# Fitting a nanobody to a MarR family regulator

The surface this nanobody covers on its target, a MarR family transcriptional regulator from Natronoarchaeaceae, is largely helical, with hydrophobic side chains lying among acidic and basic ones. All structures and binding outcomes here are computed, not measured.

Target sequence: MQDDRIALGLDLLRSLEHDELSVADAVDRLETVSTHPAVTREILDTAEKRGIIERKDGIIRPKHSEFVSYESQVVQKDGEFECQRCGAGLSTGHFIKYDAGELGPFGSSCIRKVTGRD

Starting nanobody: QVQLQESGGGLVQAGGSLRLSCAASGTTISDYPLGWYRQAPGKEREFVATIGLRGSAYYADSVKGRFTISRDNAKNTVYLQMNSLKPEDTAVYYCAVDDFSRPSDDEGYRYWGQGTQVTVSS

Modelled complex:
């Protein structure tokens, strides 16, 4: 479990559009980066230390507004994919390009959930 | 107050199978990743398996292909199916729930069950 996954998780948290979300919902999104709980914990701890999030009473409040630009940061690829969040079969995958790397593929509804765009 | 209660341990011959259960109360497990850990006599507690909110599983190399973690959110229970058991699997098995609302240096970040003994005879 390496710095790449930590950095990717931090990028995901910097880009969240939620005003706030439960810790469970934050973990749900971070599971698209890694399902290893030690990695998830390190991402959340590091994000809190760096002021990327605030964590209080089971609520996560993102403190950055580096939102994903769907026009410039989301790449669609045709093919046969399984959604990184829900496991559903996809004929088109959406990939998010963060500074630390690429995350995906996602279906259209799951990419909205991961980024916090209803 | 989160409480975890393991069951299903026992004595089994090598090559046999056991299914462990962990019933949770005081929390809804659907909101948390869940894990199994084990501790053999004279050894430190070691990771066995985890399962995420949507059922993605991760395993220690020593148990891959033999153990399967699963969860039943309706019963608030996590399971560990253990097949092809070896004497090296002998340990007390614990289930655990991490409180991700707490940083990792907080002693209360993880809740443990009481443990259930698994003994594999040759």
């Amino acid at each position: 479990m390496q710095d790449d996954r930590i950095a990717l998780g931090l990028d995901l948290l910097r880009s969240l559009e939620h005003d706030e979300l439960s810790v469970a919902d934050a973990v749900d999104r971070l599971e698209t980066v890694s399902t290893h709980p030690a990695v998830t914990r390190e991402i959340l701890d590091t994000a809190e230390k760096r002021g990327i999030i605030e964590r209080k009473d089971g609520i996560i409040r993102p403190k950055h507004s580096e939102f994903v630009s769907y026009e410039s940061q989301v790449v669609q690829k045709d093919g046969e994919f399984e959604c990184q969040r829900c496991g559903a079969g996809l004929s088109t995958g959406h990939f998010i390009k963060y500074d630390a790397g690429e995350l995906g593929p996602f279906g259209s509804s799951c990419i909205r959930k991961v980024t916090g765009r209803d | 107050q989160v409480q975890l209660q393991e069951s299903g341990g026992g004595l089994v011959q090598a090559g046999g199978s056991l299914r462990l259960s962990c019933a949770a109360s005081g929390t809804t497990i659907s909101d948390y990743p869940l894990g199994w850990y084990r501790q053999a006599p004279g050894k430190e507690r070691e990771f066995v398996a985890t399962i995420g909110l949507r059922g993605s599983a991760y395993y220690a190399d020593s148990v891959k292909g033999r153990f399967t973690i699963s969860r039943d959110n309706a019963k608030n229970t996590v399971y560990l199916q253990m097949n092809s058991l070896k004497p090296e699997d002998t340990a007390v098995y614990y289930c655990a729930v991490d409180d991700f609302s707490r940083p990792s240096d907080d002693e209360g970040y993880r809740y443990w069950g009481q443990g259930t003994q698994v003994t594999v005879s040759s």

Numbering runs sequentially along each chain, without an antibody scheme. Replaced residues belong to the binder, and their contact partners to the target. Each variant is made from the parent, the best design so far, and its replacements carry forward only where stated.

## G52R/F100W

G52 in CDR2 grazes target E31, while F100 in CDR3 nestles against V27, P37, T40, R41 and L44. Does G52R/F100W push predicted affinity up or down?

Far down. No reliable binding mode emerges, possibly because one or both larger side chains lack room.

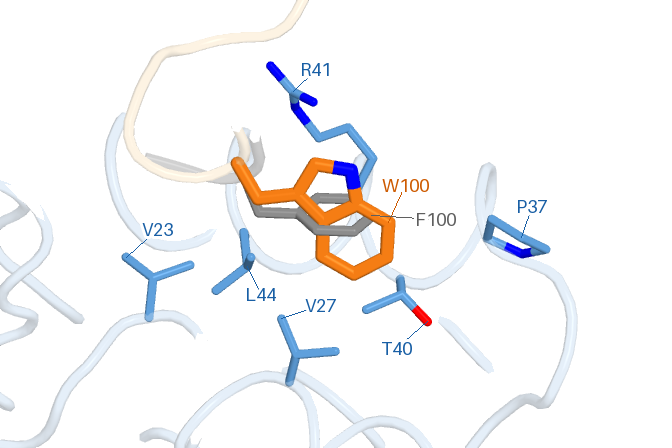
F100W (old side chain gray, new orange) with target V23, V27, P37, T40, R41 and L44 (blue). Each close-up shows one of several predicted models, with close polar atoms joined by dashes; the text follows the consensus of the predictions, so the two can differ.

## S101Y/S104K

In CDR3, S101 skims target V23, R55 and G58, and S104 touches R41 and hydrogen-bonds to D45. Is S101Y/S104K expected to bind better or worse than the parent?

Much worse, with an uncertain placement. Lysine may fit serine's niche poorly and repel target R41.

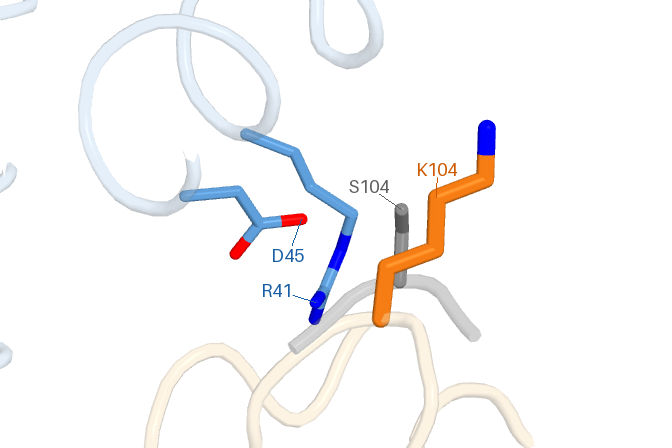
S104K with target R41 and D45.

## G52K/R54K

G52 lies beside target E31, and R54, also in CDR2, forms salt bridges with D28 and E31. Does G52K/R54K improve modelled binding, or is it a liability?

It's a liability, and its contacts are unresolved. Position 54 stays positive, so crowding at 52 or losing arginine's geometry may matter.

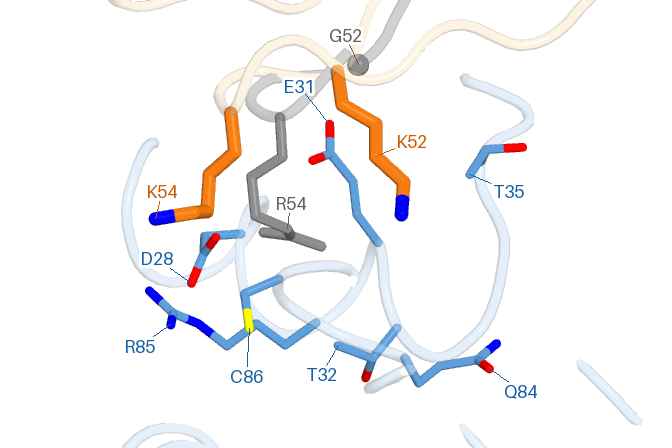
G52K/R54K with target D28, E31, T35 and R85.

## D98K/S101T

In CDR3, D98 forms a salt bridge with target R41, while S101 brushes V23, R55 and G58. Is D98K/S101T a predicted improvement?

No, a large step backward. The binder finds no convincing position, plausibly because attraction to target R41 becomes repulsion.

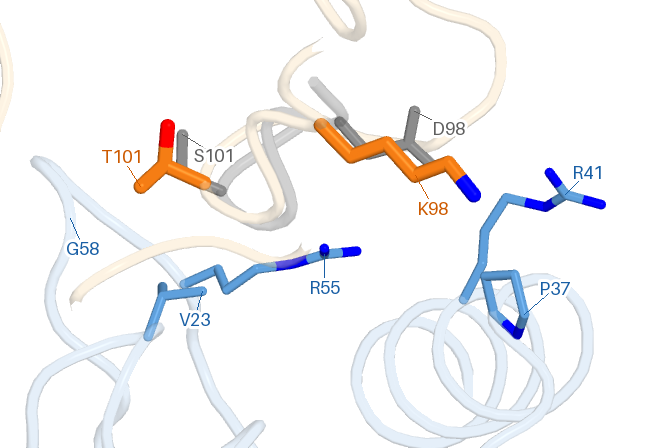
D98K/S101T with target V23, P37, R41, R55 and G58.

## D99T/P103D

CDR3's D99 lightly touches target R41, as P103 does D45 and R55. Should we expect D99T/P103D to bind better or worse?

Worse; predicted binding drops and the pose is doubtful. Removing proline may loosen the loop, and the new aspartate could repel target D45.

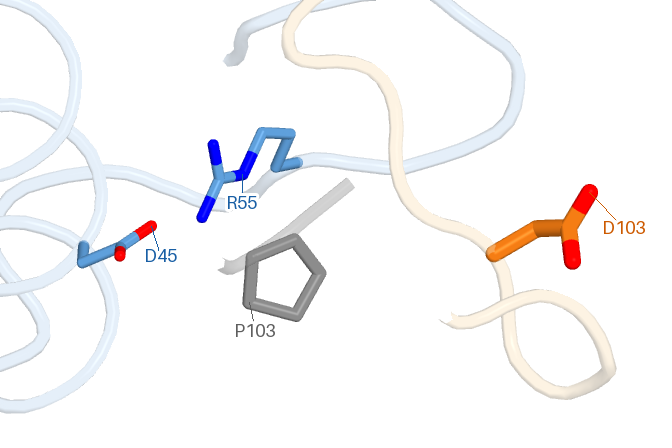
P103D, overlaid on the parent's pose, with target D45 and R55.

## S104P/Y109R

S104 hydrogen-bonds to target D45, and Y109, further along CDR3, rests against R41. Is S104P/Y109R a tighter or looser binder in the prediction?

Far looser, without a dependable pose. Proline cannot donate serine's hydrogen bonds, and arginine may repel target R41.

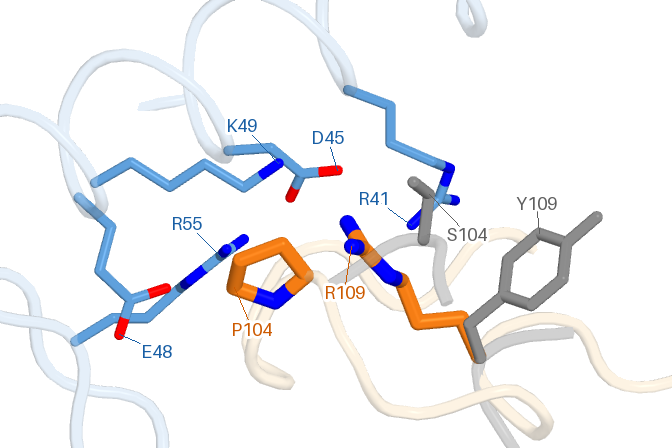
S104P/Y109R, overlaid on the parent's pose, with target R41, D45, E48, K49 and R55.

## Y58N/F100L

Y58 in CDR2 leans on target H36, and F100 covers the patch around V27 and L44. Does Y58N/F100L move computed affinity up or down?

Up, and this becomes the parent. N58 hydrogen-bonds to the backbone and side chain of target T35. L100 touches V27 and R41 and keeps a backbone hydrogen bond to R55, while binder D99 gains one to R41. New polar bonds, an easier fit for leucine, or both could explain the gain.

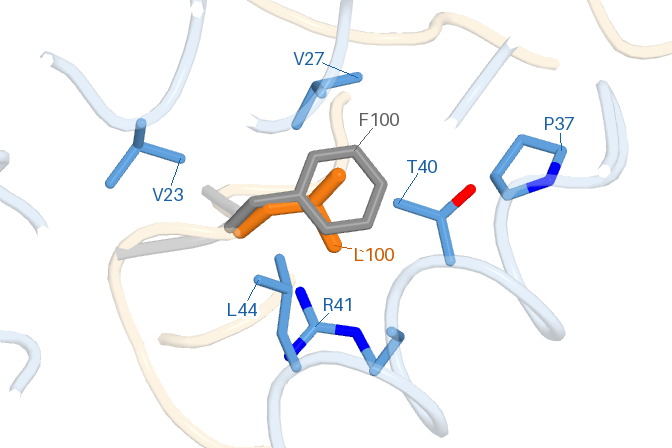
F100L with target V23, V27, P37, T40, R41 and L44.

## Y32F/N58S

Y32 in CDR1 has no lasting target contact, whereas N58 bonds to T35. Would Y32F/N58S be predicted to bind better or worse?

Worse than the parent. F32 also stays out of contact, and S58 only grazes T35 and H36, perhaps too short for asparagine's bonds.

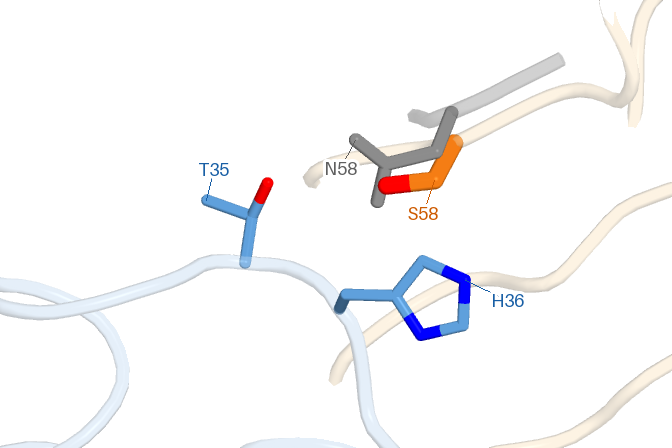
N58S with target T35 and H36.

## D98E/D105N

In this parent's CDR3, D98 only brushes target P37 and R41, and D105 has no regular partner. Does D98E/D105N help or hinder predicted binding?

It helps, and both replacements are kept. E98 lies against P37 and forms a salt bridge with R41, while N105 remains unengaged. Glutamate's extra reach is a plausible cause, though this pair doesn't isolate it.

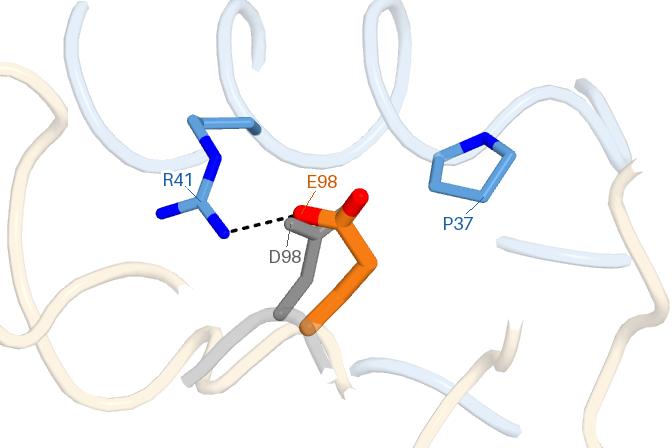
D98E with target P37 and R41.

## R54Y/Y109V

R54 pairs with target D28 and touches R85; Y109 lies against R41 and bonds to it through its backbone. Is R54Y/Y109V predicted to improve on the parent?

No, it falls far behind, with no settled placement. Losing both a salt bridge and an aromatic contact may be responsible.

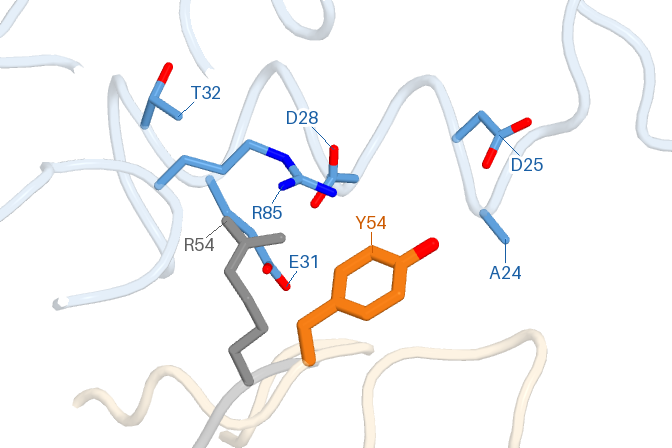
R54Y with target A24, D25, D28, E31, T32 and R85.

## S56G/R102Y

S56 in CDR2 sits against target T35, and the backbone of R102 in CDR3 hydrogen-bonds to R41. Is S56G/R102Y expected to bind better or worse?

Better, making it the new parent. G56 scarcely touches T35, and Y102 keeps the backbone bond. The contacts don't explain the gain, though less positive charge near target R41 might help.

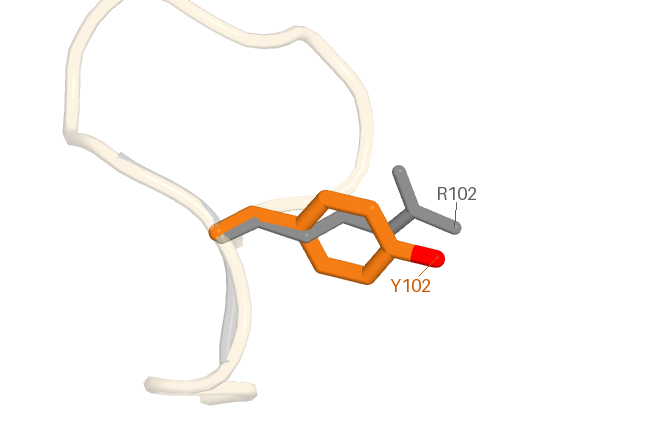
R102Y, with no target residue close enough to draw.

## L53G/R54E

CDR2's L53 lies across target V27, D28 and E31, beside R54's salt bridge to D28. Is modelled binding tighter or looser with L53G/R54E?

Much looser, and no trustworthy complex forms. Glycine removes the packing side chain, and glutamate probably repels this acidic patch.

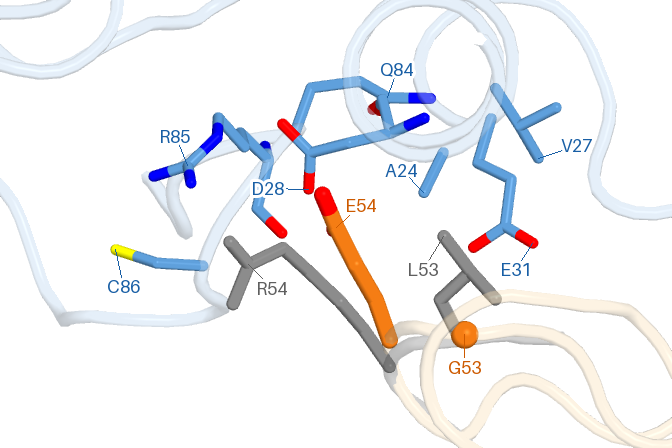
L53G/R54E, overlaid on the parent's pose, with target A24, V27, D28, E31 and R85.

## D31N/E98D

D31 in CDR1 touches target A24, and E98 reaches P37 and R41. Does D31N/E98D send predicted affinity up or down?

Down. N31 still touches A24. D98 keeps the salt bridge but loses P37, and binder R110 now sits near the similarly charged target R41. Again, the longer acid seems to fit better.

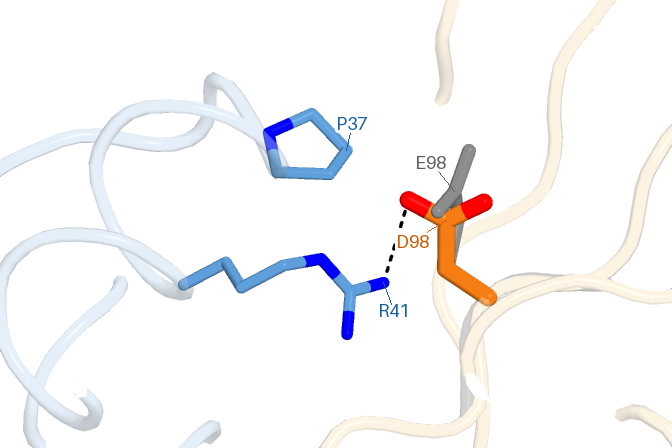
E98D with target P37 and R41.

## N58D/Y102R

N58 bonds to target T35 and touches H36, while Y102's backbone bonds to R41. Would N58D/Y102R bind better or worse in the model?

Worse. R102 keeps the backbone bond, but D58 merely skims H36. Aspartate lacks asparagine's hydrogen-bond donor, which may explain losing T35; the restored positive charge at 102 could also contribute.

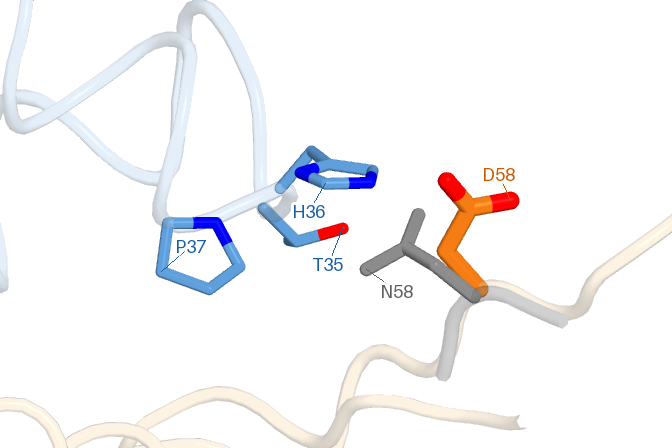
N58D with target T35, H36 and P37.

## G56T/S104T

G56 grazes target T35, and S104 contacts R41 and D45. Is G56T/S104T an asset or a liability for predicted binding?

A liability. T56 settles against T35, while T104 keeps the D45 hydrogen bonds but loses R41. Threonine's branch may be awkward at either site.

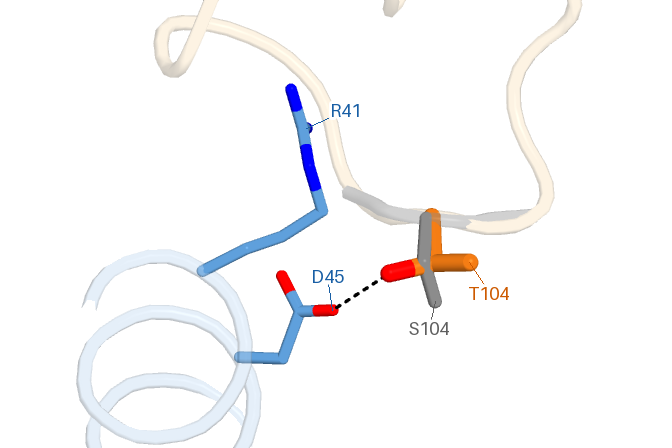
S104T with target R41 and D45.

## P33M/L53F

P33 in CDR1 meets target P37, and L53 spans V27, D28 and E31, with a backbone bond to E31. Is P33M/L53F a computed improvement?

No, a long step backward. M33 retains P37, but F53 shifts to V23, A24 and V27, losing the E31 bond. Binder N58 and E98 also lose contacts, suggesting that added bulk displaces the interface.

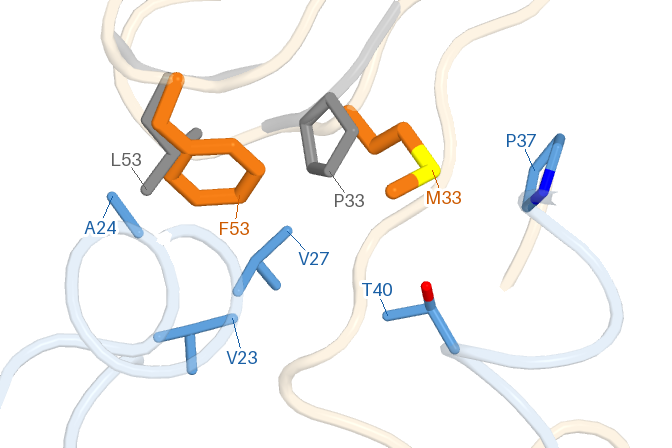
P33M/L53F, with the parent overlaid on the new pose, beside target V23, A24, V27, P37 and T40.

## G52S/R54Y

G52 brushes target E31, and R54 pairs with D28. Should G52S/R54Y be expected to bind better or worse?

Far worse, despite new hydrogen bonds from S52 to E31 and Y54 to D28. These apparently cannot offset losing the salt bridge and a bond from binder N58 to target T35.

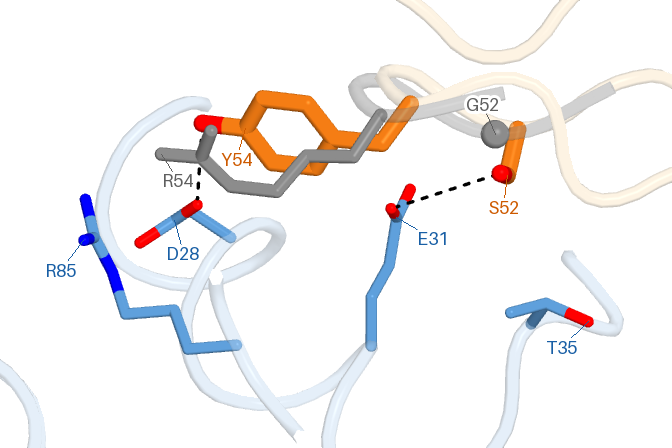
G52S/R54Y with target D28, E31, T35 and R85.

## R54L/N58D

R54 engages target D28, and N58 engages T35. Is R54L/N58D predicted to be a tighter or looser binder?

Far looser. L54 touches E31 and R85, with a backbone bond to E31, and D58 bonds to H36. The lost D28 and T35 interactions probably matter more.

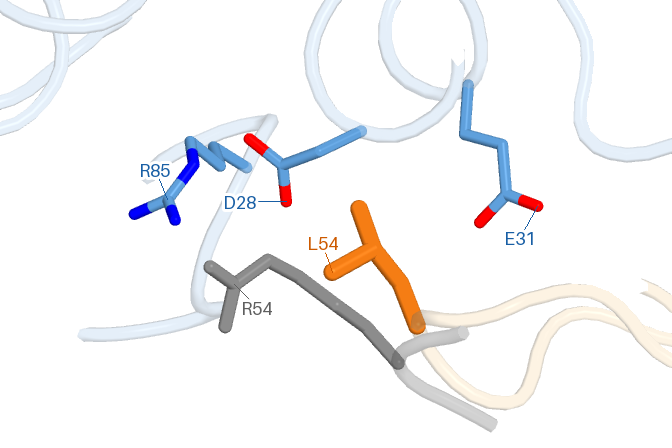
R54L with target D28, E31 and R85.

## D31Q/R54Y

D31 rests on target A24, while R54 contacts D28 and R85. Does D31Q/R54Y push modelled affinity up or down?

Sharply down. Q31 retains A24, and Y54 hydrogen-bonds to D28 and R85. Neutral bonds again seem a poor substitute for the salt bridge.

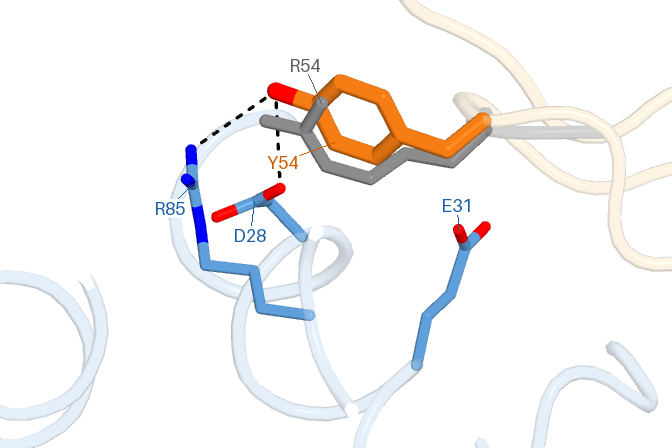
R54Y with target D28, E31 and R85.

## What this target wants

The best design carries Y58N/F100L, D98E/D105N and S56G/R102Y. It is predicted to bind far better than the start, with a confidently modelled interface.

Final nanobody: QVQLQESGGGLVQAGGSLRLSCAASGTTISDYPLGWYRQAPGKEREFVATIGLRGGANYADSVKGRFTISRDNAKNTVYLQMNSLKPEDTAVYYCAVEDLSYPSNDEGYRYWGQGTQVTVSS

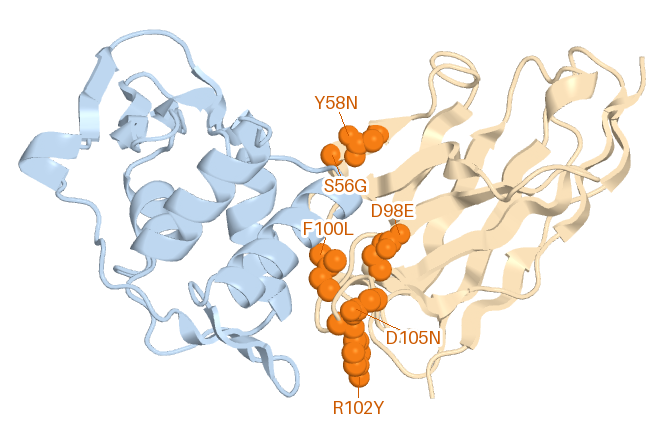
The final complex, target pale blue and binder pale orange, with side chains that differ from the start as orange spheres.

In CDR2, the predictions favor leucine at 53 against target V27, D28 and E31, arginine at 54 pairing with D28 despite the nearby R85, and asparagine at 58 bonding to T35.

In CDR3, they favor surrounding target R41 with a glutamate salt bridge from 98, packing from L100 and Y109, and backbone hydrogen bonds from 99, 102 and 109. A small serine at 104 touches R41 while bonding to target D45.

They disfavor variants that enlarge binder G52, give up L53 or R54, shorten E98, or add positive charge near target R41. Because replacements come in pairs, each single-position preference remains an inference.